Client: The target is an endonuclease from Candidatus Roizmanbacteria, possibly a single domain of it: MHYFYILRCSGNSLYCGQTTSIGRRIKEHNEDPKKSARYTWGRRPVRLVYFEEYKTLSDVLKRELEVKSWTKKKKELLVESWKAGKK

The starting binder is a nanobody, numbered sequentially along its chain: QVQLQESGGGLVQAGGSLRLSCAASGSTSSINYMGWYRQAPGKEREFVAGIFSDGFTHYADSVKGRFTISRDNDTVYLQMNSLKPEDTAVYYCAAILSGMVGTVGGLFYWGQGTQVTVSS

Co-folded model of the target and the binder:
């Protein structure tokens, strides 16, 4: 499985990424300066606030690219839908 | 199809503890994620805690450090410590099945809920 995910960073910003393992990737963001992203390393701790599953890398990369182009307000709507258990 | 059955709710005084359980049955081999949501009267349902099939856990800020989610096969548990009156709600077990849609996450399956009441 491939995951699209959104992290809440310190200072209340959002970071979007994709991975095959959410647990490993979040640990890397918070604890491993070599494997983290520059954006998240300076804004630790980060926590999971949204995810989606995809069968293929092609589909998850399309979704990541799409959502990265959105305003923060639009990304926040996804986060709120997850918090409420909506799809 | 998947069915979820919660248990372990009840009345407890503030500062007390409860352990909720949720047993999954049916076509459980495709469940990648299980979790807990809660809904207080007149409020929108809110996320509490979740656990992935690989053991990764995450929590709402309001319960972090007080609640612990764990999983044993197709049963998920929520250990709730240091309970506060604001934790009073119906707690729902949720599951997400993997791989149904390439562009949308899995479908949420919901239990019937178990009442937790925390008195001061």
């Amino acid at each position: 499985m491939h995951y699209f995910y959104i992290l809440r960073c310190s200072g209340n910003s959002l970071y979007c990424g994709q991975t095959t393992s959410i647990g490993r990737r979040i640990k890397e963001h918070n604890e491993d300066p070599k494997k983290s992203a520059r954006y998240t390393w300076g804004r630790r701790p980060v926590r999971l606030v949204y995810f989606e599953e995809y069968k293929t890398l092609s589909d998850v990369l399309k979704r990541e690219l799409e959502v990265k182009s959105w305003t923060k307000k639009k990304k926040e709507l996804l986060v709120e839908s997850w918090k409420a258990g909506k799809k | 199809q998947v069915q979820l059955q919660e248990s372990g709710g009840g009345l407890v005084q503030a500062g007390g503890s409860l352990r909720l359980s949720c047993a999954a049955s049916g076509s459980t081999s495709s469940i990648n994620y299980m979790g807990w949501y809660r809904q207080a009267p007149g409020k929108e349902r809110e996320f509490v805690a979740g656990i992935f099939s690989d053991g990764f856990t995450h929590y709402a800020d309001s319960v972090k450090g007080r609640f612990t989610i764990s999983r044993d096969n197709d049963t998920v548990y929520l250990q709730m410590n240091s309970l506060k009156p604001e934790d009073t709600a119906v707690y729902y077990c949720a599951a997400i099945l993997s791989g149904m849609v390439g562009t949308v996450g899995g479908l949420f399956y919901w239990g019937q809920g178990t009442q937790v009441t925390v008195s001061s």

Consultant: All structures here, and the effects of every replacement, come from computed predictions rather than measurements.

Client: Does binding rise with arginine in place of the binder's Phe56 and alanine in place of Gly102? Phe56, in the CDR2 loop, rests on target Ile22, Gly23 and Ile26, while Gly102, in CDR3, grazes target Tyr54 and Asp59.

Consultant: No, predicted binding falls sharply, so the starting design remains the parent. No reliable bound arrangement emerges. A charged arginine probably suits that nonpolar helix surface poorly, but the two replacements cannot be judged separately.

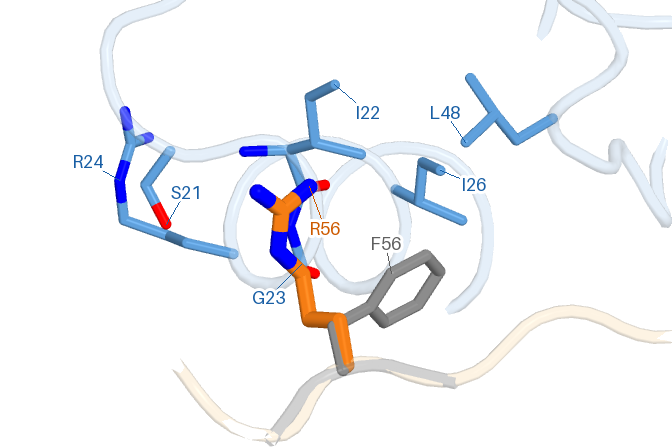
Arginine (orange) in place of Phe56 (gray), overlaid on the parent's pose near target Ile22, Gly23 and Ile26 (blue). These views use one predicted model apiece and draw its polar contacts as dashes; a bond that most other predictions lack is treated as absent in the text.

Client: Are arginine in place of Thr103 and proline in place of Val104 likely to hurt? In CDR3, Thr103 lies against target Tyr54, and Val104 skims target Glu53, Tyr54 and Lys87.

Consultant: No, they should actually help, and this candidate becomes the parent. Arg103 has no stable partner, and Pro104 only brushes target Tyr50, Glu52 and Arg63, but the backbone of binder Gly99 gains a hydrogen bond to target Glu53. The pair may work by reshaping the loop, since proline restricts the backbone.

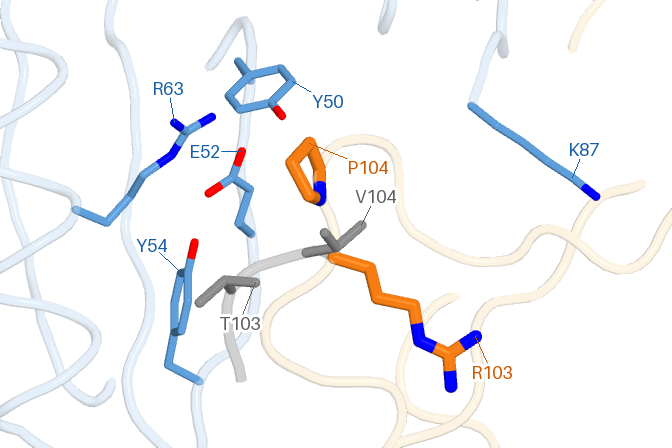
Arginine in place of Thr103 and proline in place of Val104, with target Tyr50, Glu52, Tyr54 and Arg63.

Client: True or false: phenylalanine in place of Tyr33 and leucine in place of Phe52 strengthen binding. Tyr33, in CDR1, contacts target Phe51 and Trp82; Phe52, in CDR2, contacts target Ile22, Leu48 and Phe51.

Consultant: False; predicted binding gets much weaker, and the binder cannot be placed with confidence. One replacement removes a hydroxyl and the other an aromatic ring, so either could spoil the fit against this hydrophobic patch.

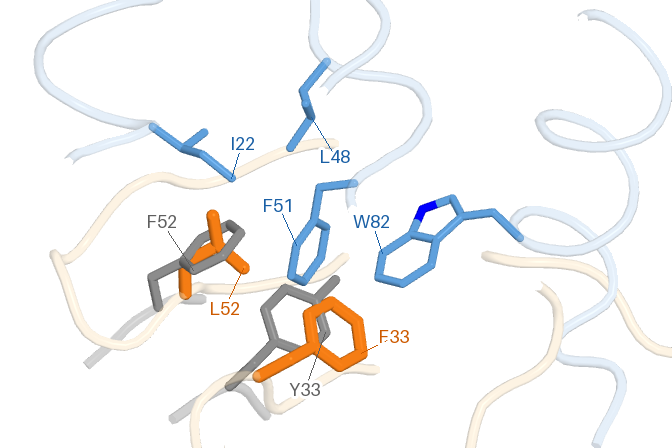
Phenylalanine in place of Tyr33 and leucine in place of Phe52, with target Ile22, Leu48, Phe51 and Trp82.

Client: Should I prioritize tryptophan in place of Phe56, the ring covering target Ile22, Gly23 and Ile26?

Consultant: There is no particular reason to; predicted binding is about the same, and the parent keeps phenylalanine. Tryptophan holds those contacts and also reaches target Leu48. The site seems to accept a larger aromatic ring without rewarding it.

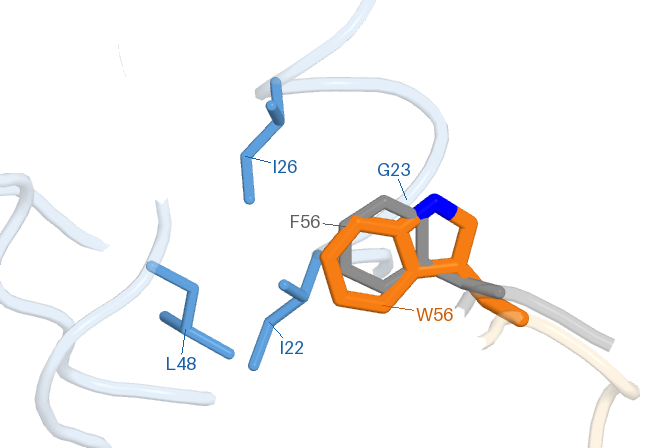
Tryptophan in place of Phe56, with target Ile22, Gly23, Ile26 and Leu48.

Client: Does phenylalanine in place of His58 count as a gain-of-binding replacement? This CDR2 histidine sits against target Leu48.

Consultant: No, it is predicted to lose a great deal of binding. Phe58 touches target Leu48 and Trp82, but the binder's framework loses hydrogen bonds to the target backbone: from Tyr37 to target Trp82, and from Arg45 to target Ala84 and Gly85. The larger, nonpolar ring may nudge the binder out of position for those bonds.

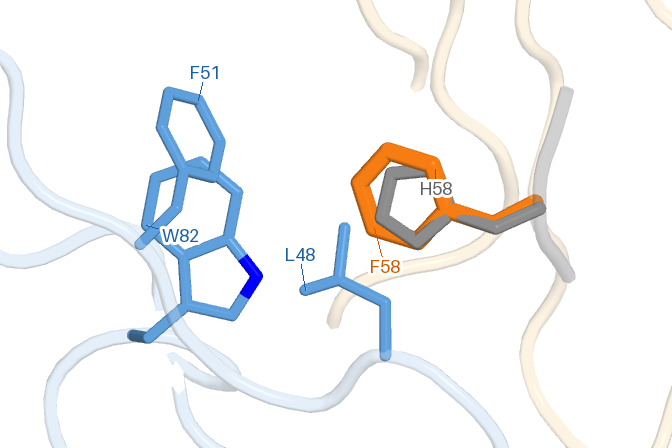
Phenylalanine in place of His58, with target Leu48, Phe51 and Trp82.

Client: Determine whether binding rises with methionine in place of Phe56 and glutamine in place of Gly105. Phe56 covers target Ile22, Gly23 and Ile26; Gly105, in CDR3, just reaches target Lys86 and Lys87.

Consultant: No, it falls steeply in the prediction, leaving no trustworthy contacts to examine. Flexible methionine may be a poor substitute for a flat ring, though glutamine could also disturb the loop.

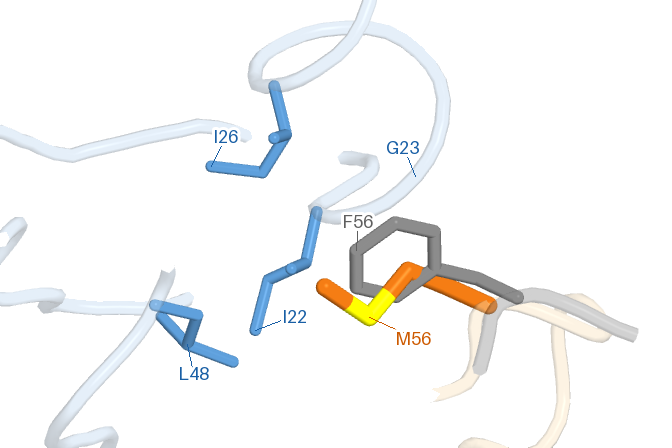
Methionine in place of Phe56, with target Ile22, Gly23, Ile26 and Leu48.

Client: Would leucine in place of Phe52 and threonine in place of Val101 hurt the interaction? Phe52 meets target Ile22, Leu48 and Phe51, and Val101, in CDR3, leans on target Tyr54.

Consultant: Yes, they are expected to hurt it badly, and the binder's placement becomes uncertain. Both candidates carrying Leu52 fare poorly, which suggests that leucine cannot fill the ring's space, although neither isolates it.

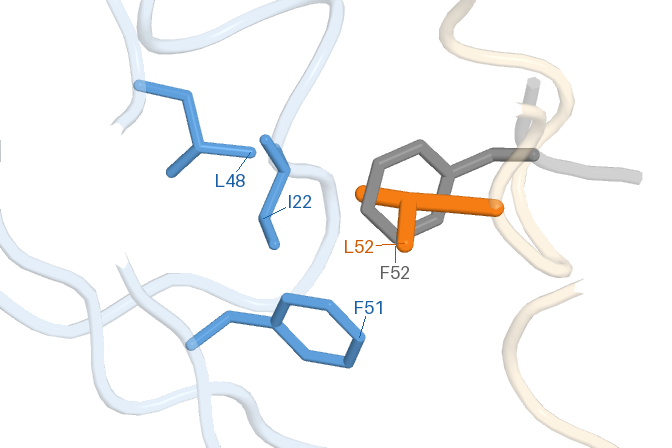
Leucine in place of Phe52, with target Ile22, Leu48 and Phe51.

Client: True or false: binding improves with phenylalanine in place of His58 and aspartate in place of Phe108. His58 touches target Leu48, and Phe108, in CDR3, lies on target Trp82 and Gly85.

Consultant: False; modelled binding is far weaker. Phe58 again meets target Leu48 and Trp82, Asp108 finds no lasting contact, and binder Gly99 loses its bond to target Glu53. Phe58 is damaging enough alone to explain this, so the candidate says little about aspartate.

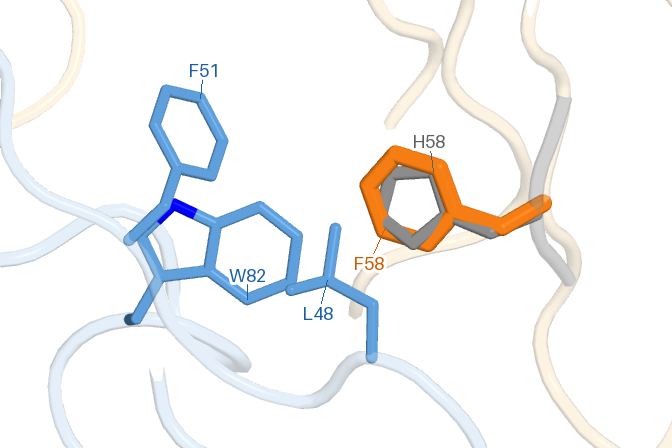
Phenylalanine in place of His58, beside target Leu48, Phe51 and Trp82.

Client: When choosing binders to make, should I favor isoleucine in place of Tyr33, which nestles against target Phe51 and Trp82?

Consultant: No, deprioritize it; predicted binding drops sharply, with no dependable model of the complex. This single replacement shows that the position matters. Isoleucine is hydrophobic, but probably too short and branched to meet the target's rings as tyrosine does.

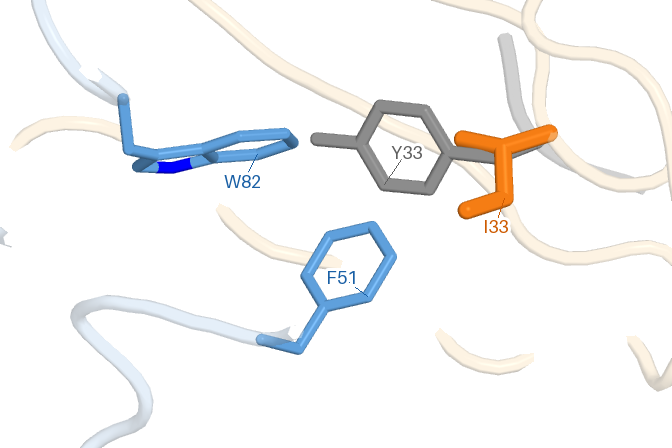
Isoleucine in place of Tyr33, with target Phe51 and Trp82.

Client: Is there a gain from methionine in place of Ser98 and tryptophan in place of Gly105? Both CDR3 residues make only light contact, Ser98 with target Met1 and Glu53, and Gly105 with target Lys86 and Lys87.

Consultant: No, the candidate is predicted to lose binding. Met98 settles against target Met1 and Trp105 against target Lys87, but binder Ile96 comes away from target Phe51. The added bulk seems to buy peripheral contacts at the cost of a more central one.

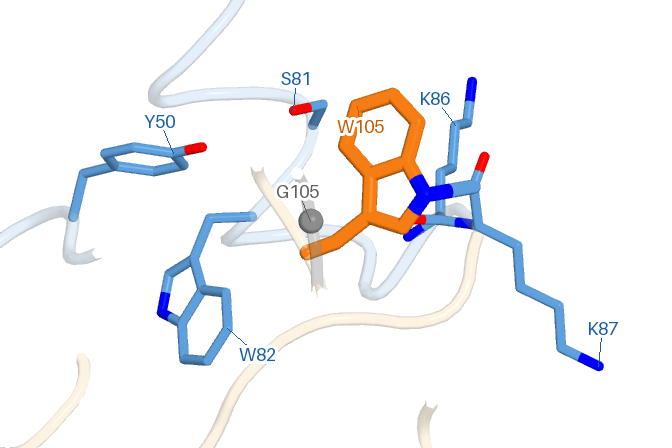
Tryptophan in place of Gly105, with target Tyr50, Trp82, Lys86 and Lys87.

Client: Does binding rise with leucine in place of both Ser98 and Gly105? Again, the serine grazes target Met1 and Glu53, and the glycine target Lys86 and Lys87.

Consultant: No, computed binding falls. Leu98 reaches target Met1, Leu105 has no consistent partner, and binder Ile96 again loses target Phe51. The repeated loss suggests that the loop needs a small residue at one or both positions.

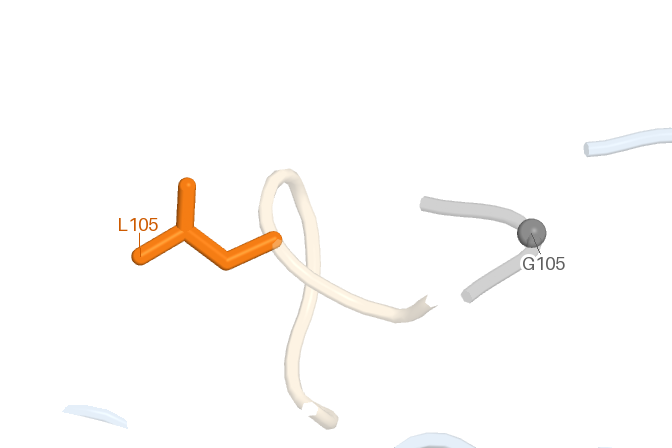
Leucine in place of Gly105, with the parent overlaid on the new pose and no target residue near enough to draw.

Client: Is lysine in place of Leu97 likely to hurt? This CDR3 leucine only brushes target Glu53.

Consultant: No, the predicted interaction stays about the same, and the parent is kept. Lysine also only brushes target Glu53, while binder Gly99 loses its bond to that residue. The opposite charges apparently do not meet closely enough to help.

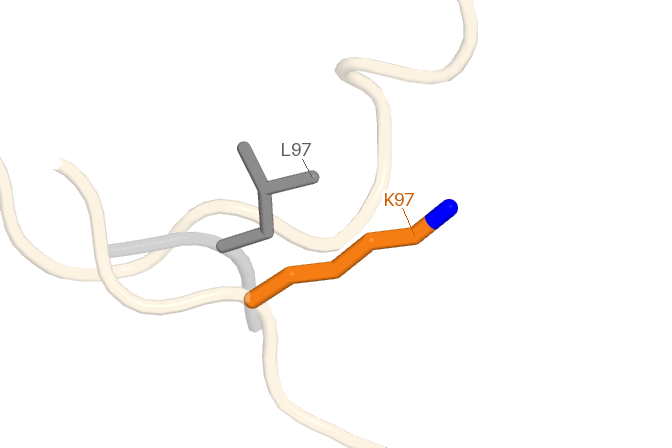
Lysine in place of Leu97, with no target residue near enough to draw.

Client: True or false: isoleucine in place of Tyr33 and arginine in place of Phe52 strengthen binding. Tyr33 meets target Phe51 and Trp82, and Phe52 meets target Ile22, Leu48 and Phe51.

Consultant: False; binding is predicted to be far weaker, with no convincing bound position. Ile33 is harmful by itself, and arginine probably adds the cost of burying a charge among nonpolar side chains.

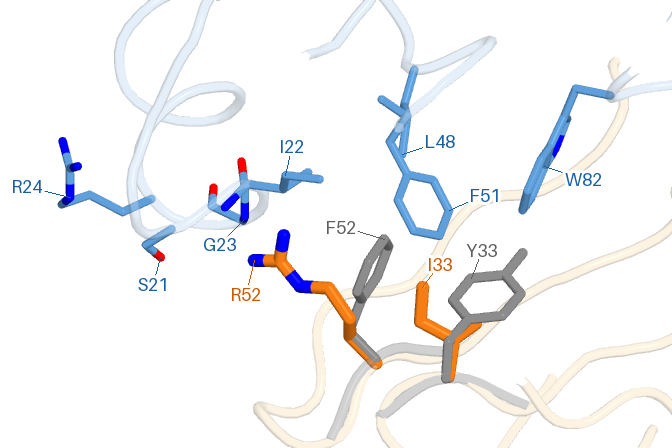
Isoleucine in place of Tyr33 and arginine in place of Phe52, overlaid on the parent's pose near target Ile22, Leu48, Phe51 and Trp82.

Client: Should I prioritize threonine in place of Val101 with arginine in place of Pro104? Val101 rests on target Tyr54, and Pro104 skims target Tyr50, Glu52 and Arg63.

Consultant: Not particularly; expected binding is essentially unchanged, so neither is carried forward. Thr101 grazes target Lys55, Arg104 grazes target Glu52, Tyr54 and Lys87, and binder Phe108 gains contact with target Lys87. This stretch seems adaptable, which also points to Leu52 as the problem in its earlier pairing with Thr101.

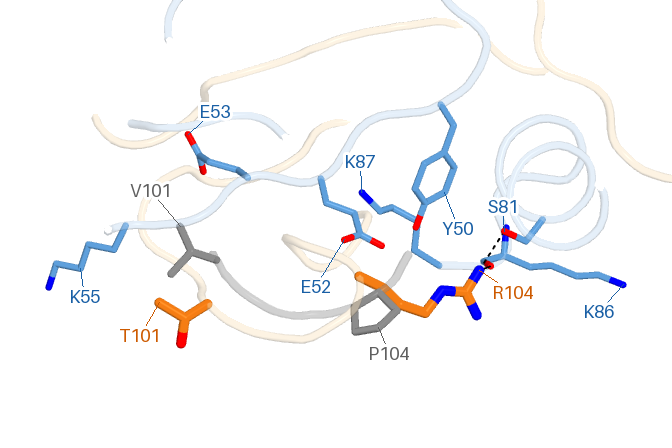
Threonine in place of Val101 and arginine in place of Pro104, with target Glu52, Lys55 and Lys87.

Client: Should isoleucine in place of Leu97, which lightly touches target Glu53, be considered a gain?

Consultant: No, it is neutral in the prediction, and the parent stands. Isoleucine keeps that light touch, though binder Asn32 loses a hydrogen bond to target Tyr3. With lysine also tolerated, this side chain probably contributes little to the interface.

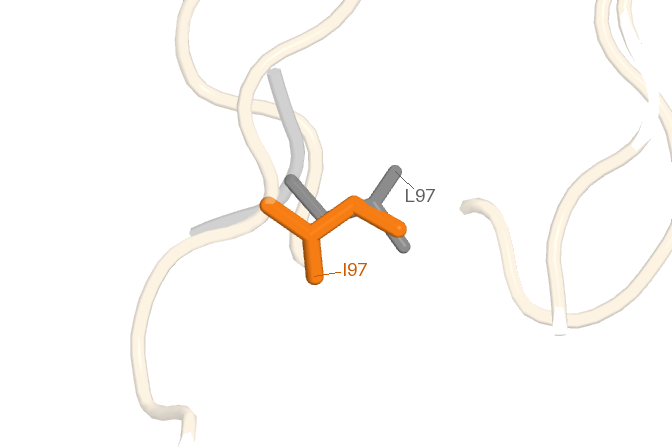
Isoleucine in place of Leu97, with no target residue close enough to show.

Client: Determine whether binding rises with alanine in place of Gly102 and aspartate in place of Phe108. In this parent, Gly102 forms a backbone-to-backbone hydrogen bond with target Glu53, and Phe108 lies on target Trp82 and Gly85.

Consultant: Yes, predicted binding rises, making this the parent. Ala102 fits against target Glu52 and Glu53, Asp108 forms a salt bridge with target Lys87, and binder Leu107 now contacts target Trp82. Charge pairing and closer packing may both contribute. Each replacement appears in an earlier, poor candidate, where its companion at position 56 or 58 is the likelier culprit.

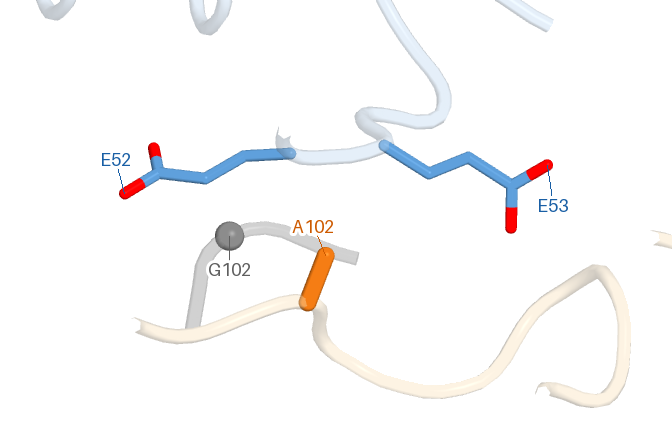
Alanine in place of Gly102, with the earlier binder overlaid on the new pose beside target Glu52 and Glu53.

Client: Are methionine in place of Tyr33 and glutamate in place of Pro104 likely to do harm? Tyr33 contacts target Phe51 and Trp82, and Pro104 now sits against target Tyr50 and Leu78.

Consultant: Yes, the predicted harm is large, and no credible complex emerges. Every candidate lacking Tyr33 fares badly, so I suspect that loss, although glutamate could also be unwelcome beside target Leu78.

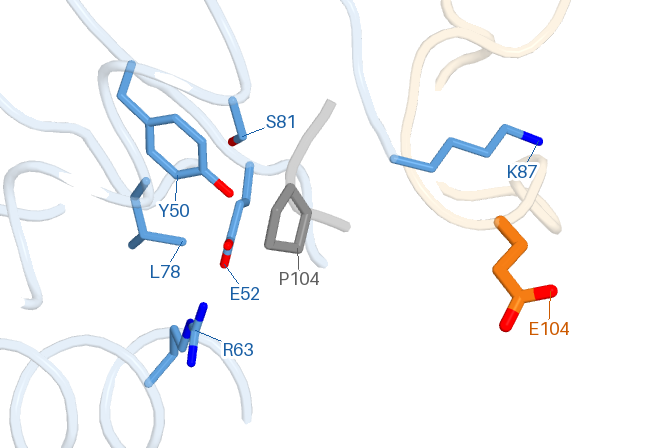
Glutamate in place of Pro104, overlaid on the parent's pose near target Tyr50, Glu52, Arg63 and Leu78.

Client: True or false: proline in place of Leu107, the CDR3 residue resting on target Trp82, strengthens binding.

Consultant: True, modelled binding improves, and this candidate becomes the parent. Pro107 lies against target Gly85 instead, and binder Ser98 gains a hydrogen bond to target Glu53. Proline may hold the loop in a shape that helps its other residues engage.

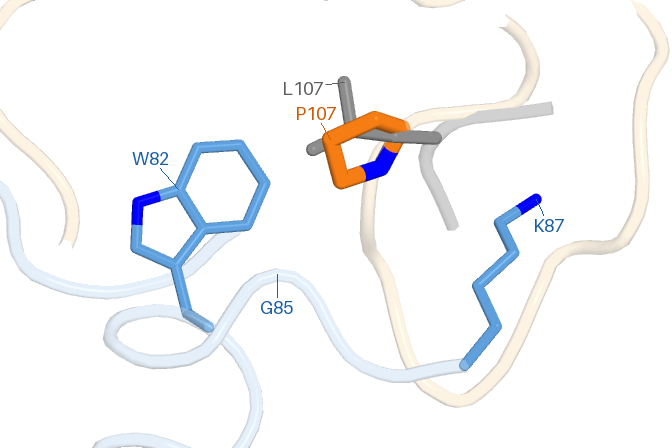
Proline in place of Leu107, with target Trp82, Gly85 and Lys87.

Client: Should I prioritize leucine in place of Gly106? This CDR3 glycine makes glancing contact with target Trp82, Lys86 and Lys87.

Consultant: No, deprioritize it; predicted binding falls a long way. Leucine presses on target Trp82 and Lys87, but binder Tyr33 and Ile96 both lose target Trp82, and binder Arg103 loses target Arg63. The new side chain probably crowds out better contacts, or prevents a bend that glycine allows.

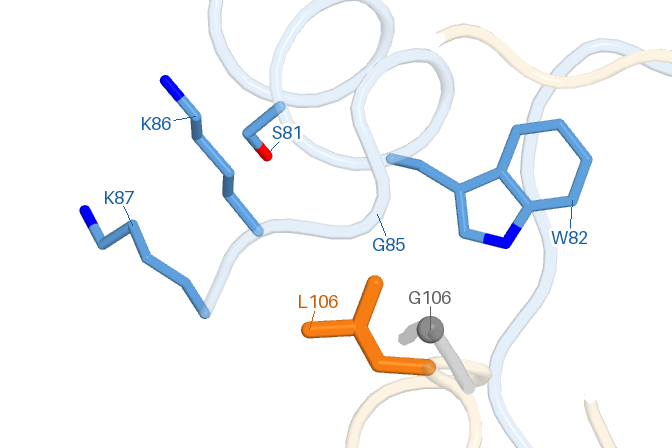
Leucine in place of Gly106, with target Trp82, Lys86 and Lys87.

Client: Which design comes out best overall?

Consultant: The one carrying Ala102, Arg103, Pro104, Pro107 and Asp108, all in CDR3. It is predicted to bind far better than the starting design, and its interface is modelled with confidence.

Its sequence is: QVQLQESGGGLVQAGGSLRLSCAASGSTSSINYMGWYRQAPGKEREFVAGIFSDGFTHYADSVKGRFTISRDNDTVYLQMNSLKPEDTAVYYCAAILSGMVARPGGPDYWGQGTQVTVSS

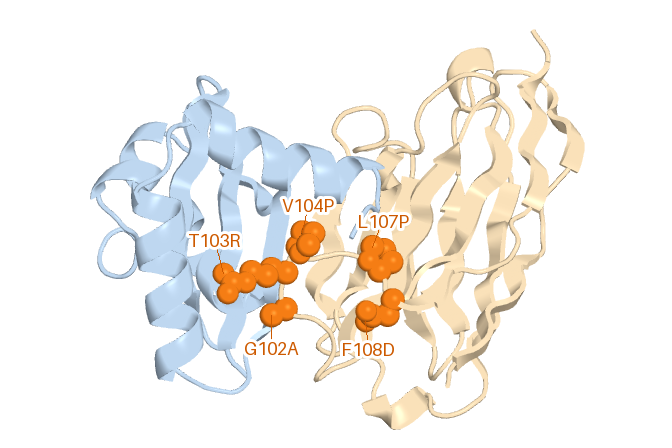
The whole final complex, with the target pale blue, the binder pale orange and the side chains that differ from the start as orange spheres.

Client: What does this target want from a binder?

Consultant: The predictions favor aromatic rings over its hydrophobic face: binder Tyr33 on target Phe51 and Trp82, binder Phe52 on target Ile22, Leu48 and Phe51, and phenylalanine or tryptophan at binder position 56 on target Ile22, Gly23 and Ile26. They also favor histidine over phenylalanine at binder position 58.

Around that core, the modelled framework supplies polar anchors, although no candidate replaces them. Binder Tyr37, Arg45 and the backbone of Phe47 form hydrogen bonds to the target backbone from Trp82 to Gly85. Binder Glu44 pairs with target Lys86, and binder Asp61 with target Arg47.

The room for predicted improvement lies in CDR3. The favored loop has Ala102 together with an acidic Asp108 facing target Lys87, Arg103 together with Pro104, and proline at 107. It keeps Ile96 against target Phe51 and Trp82, lets Ser98 and Gly99 bond to target Glu53, and retains glycine at 105 and 106. The predictions argue against trading the core rings for aliphatic or charged side chains, and against adding bulk at binder position 106 or at 98 and 105 together, where new contacts come at the expense of established ones.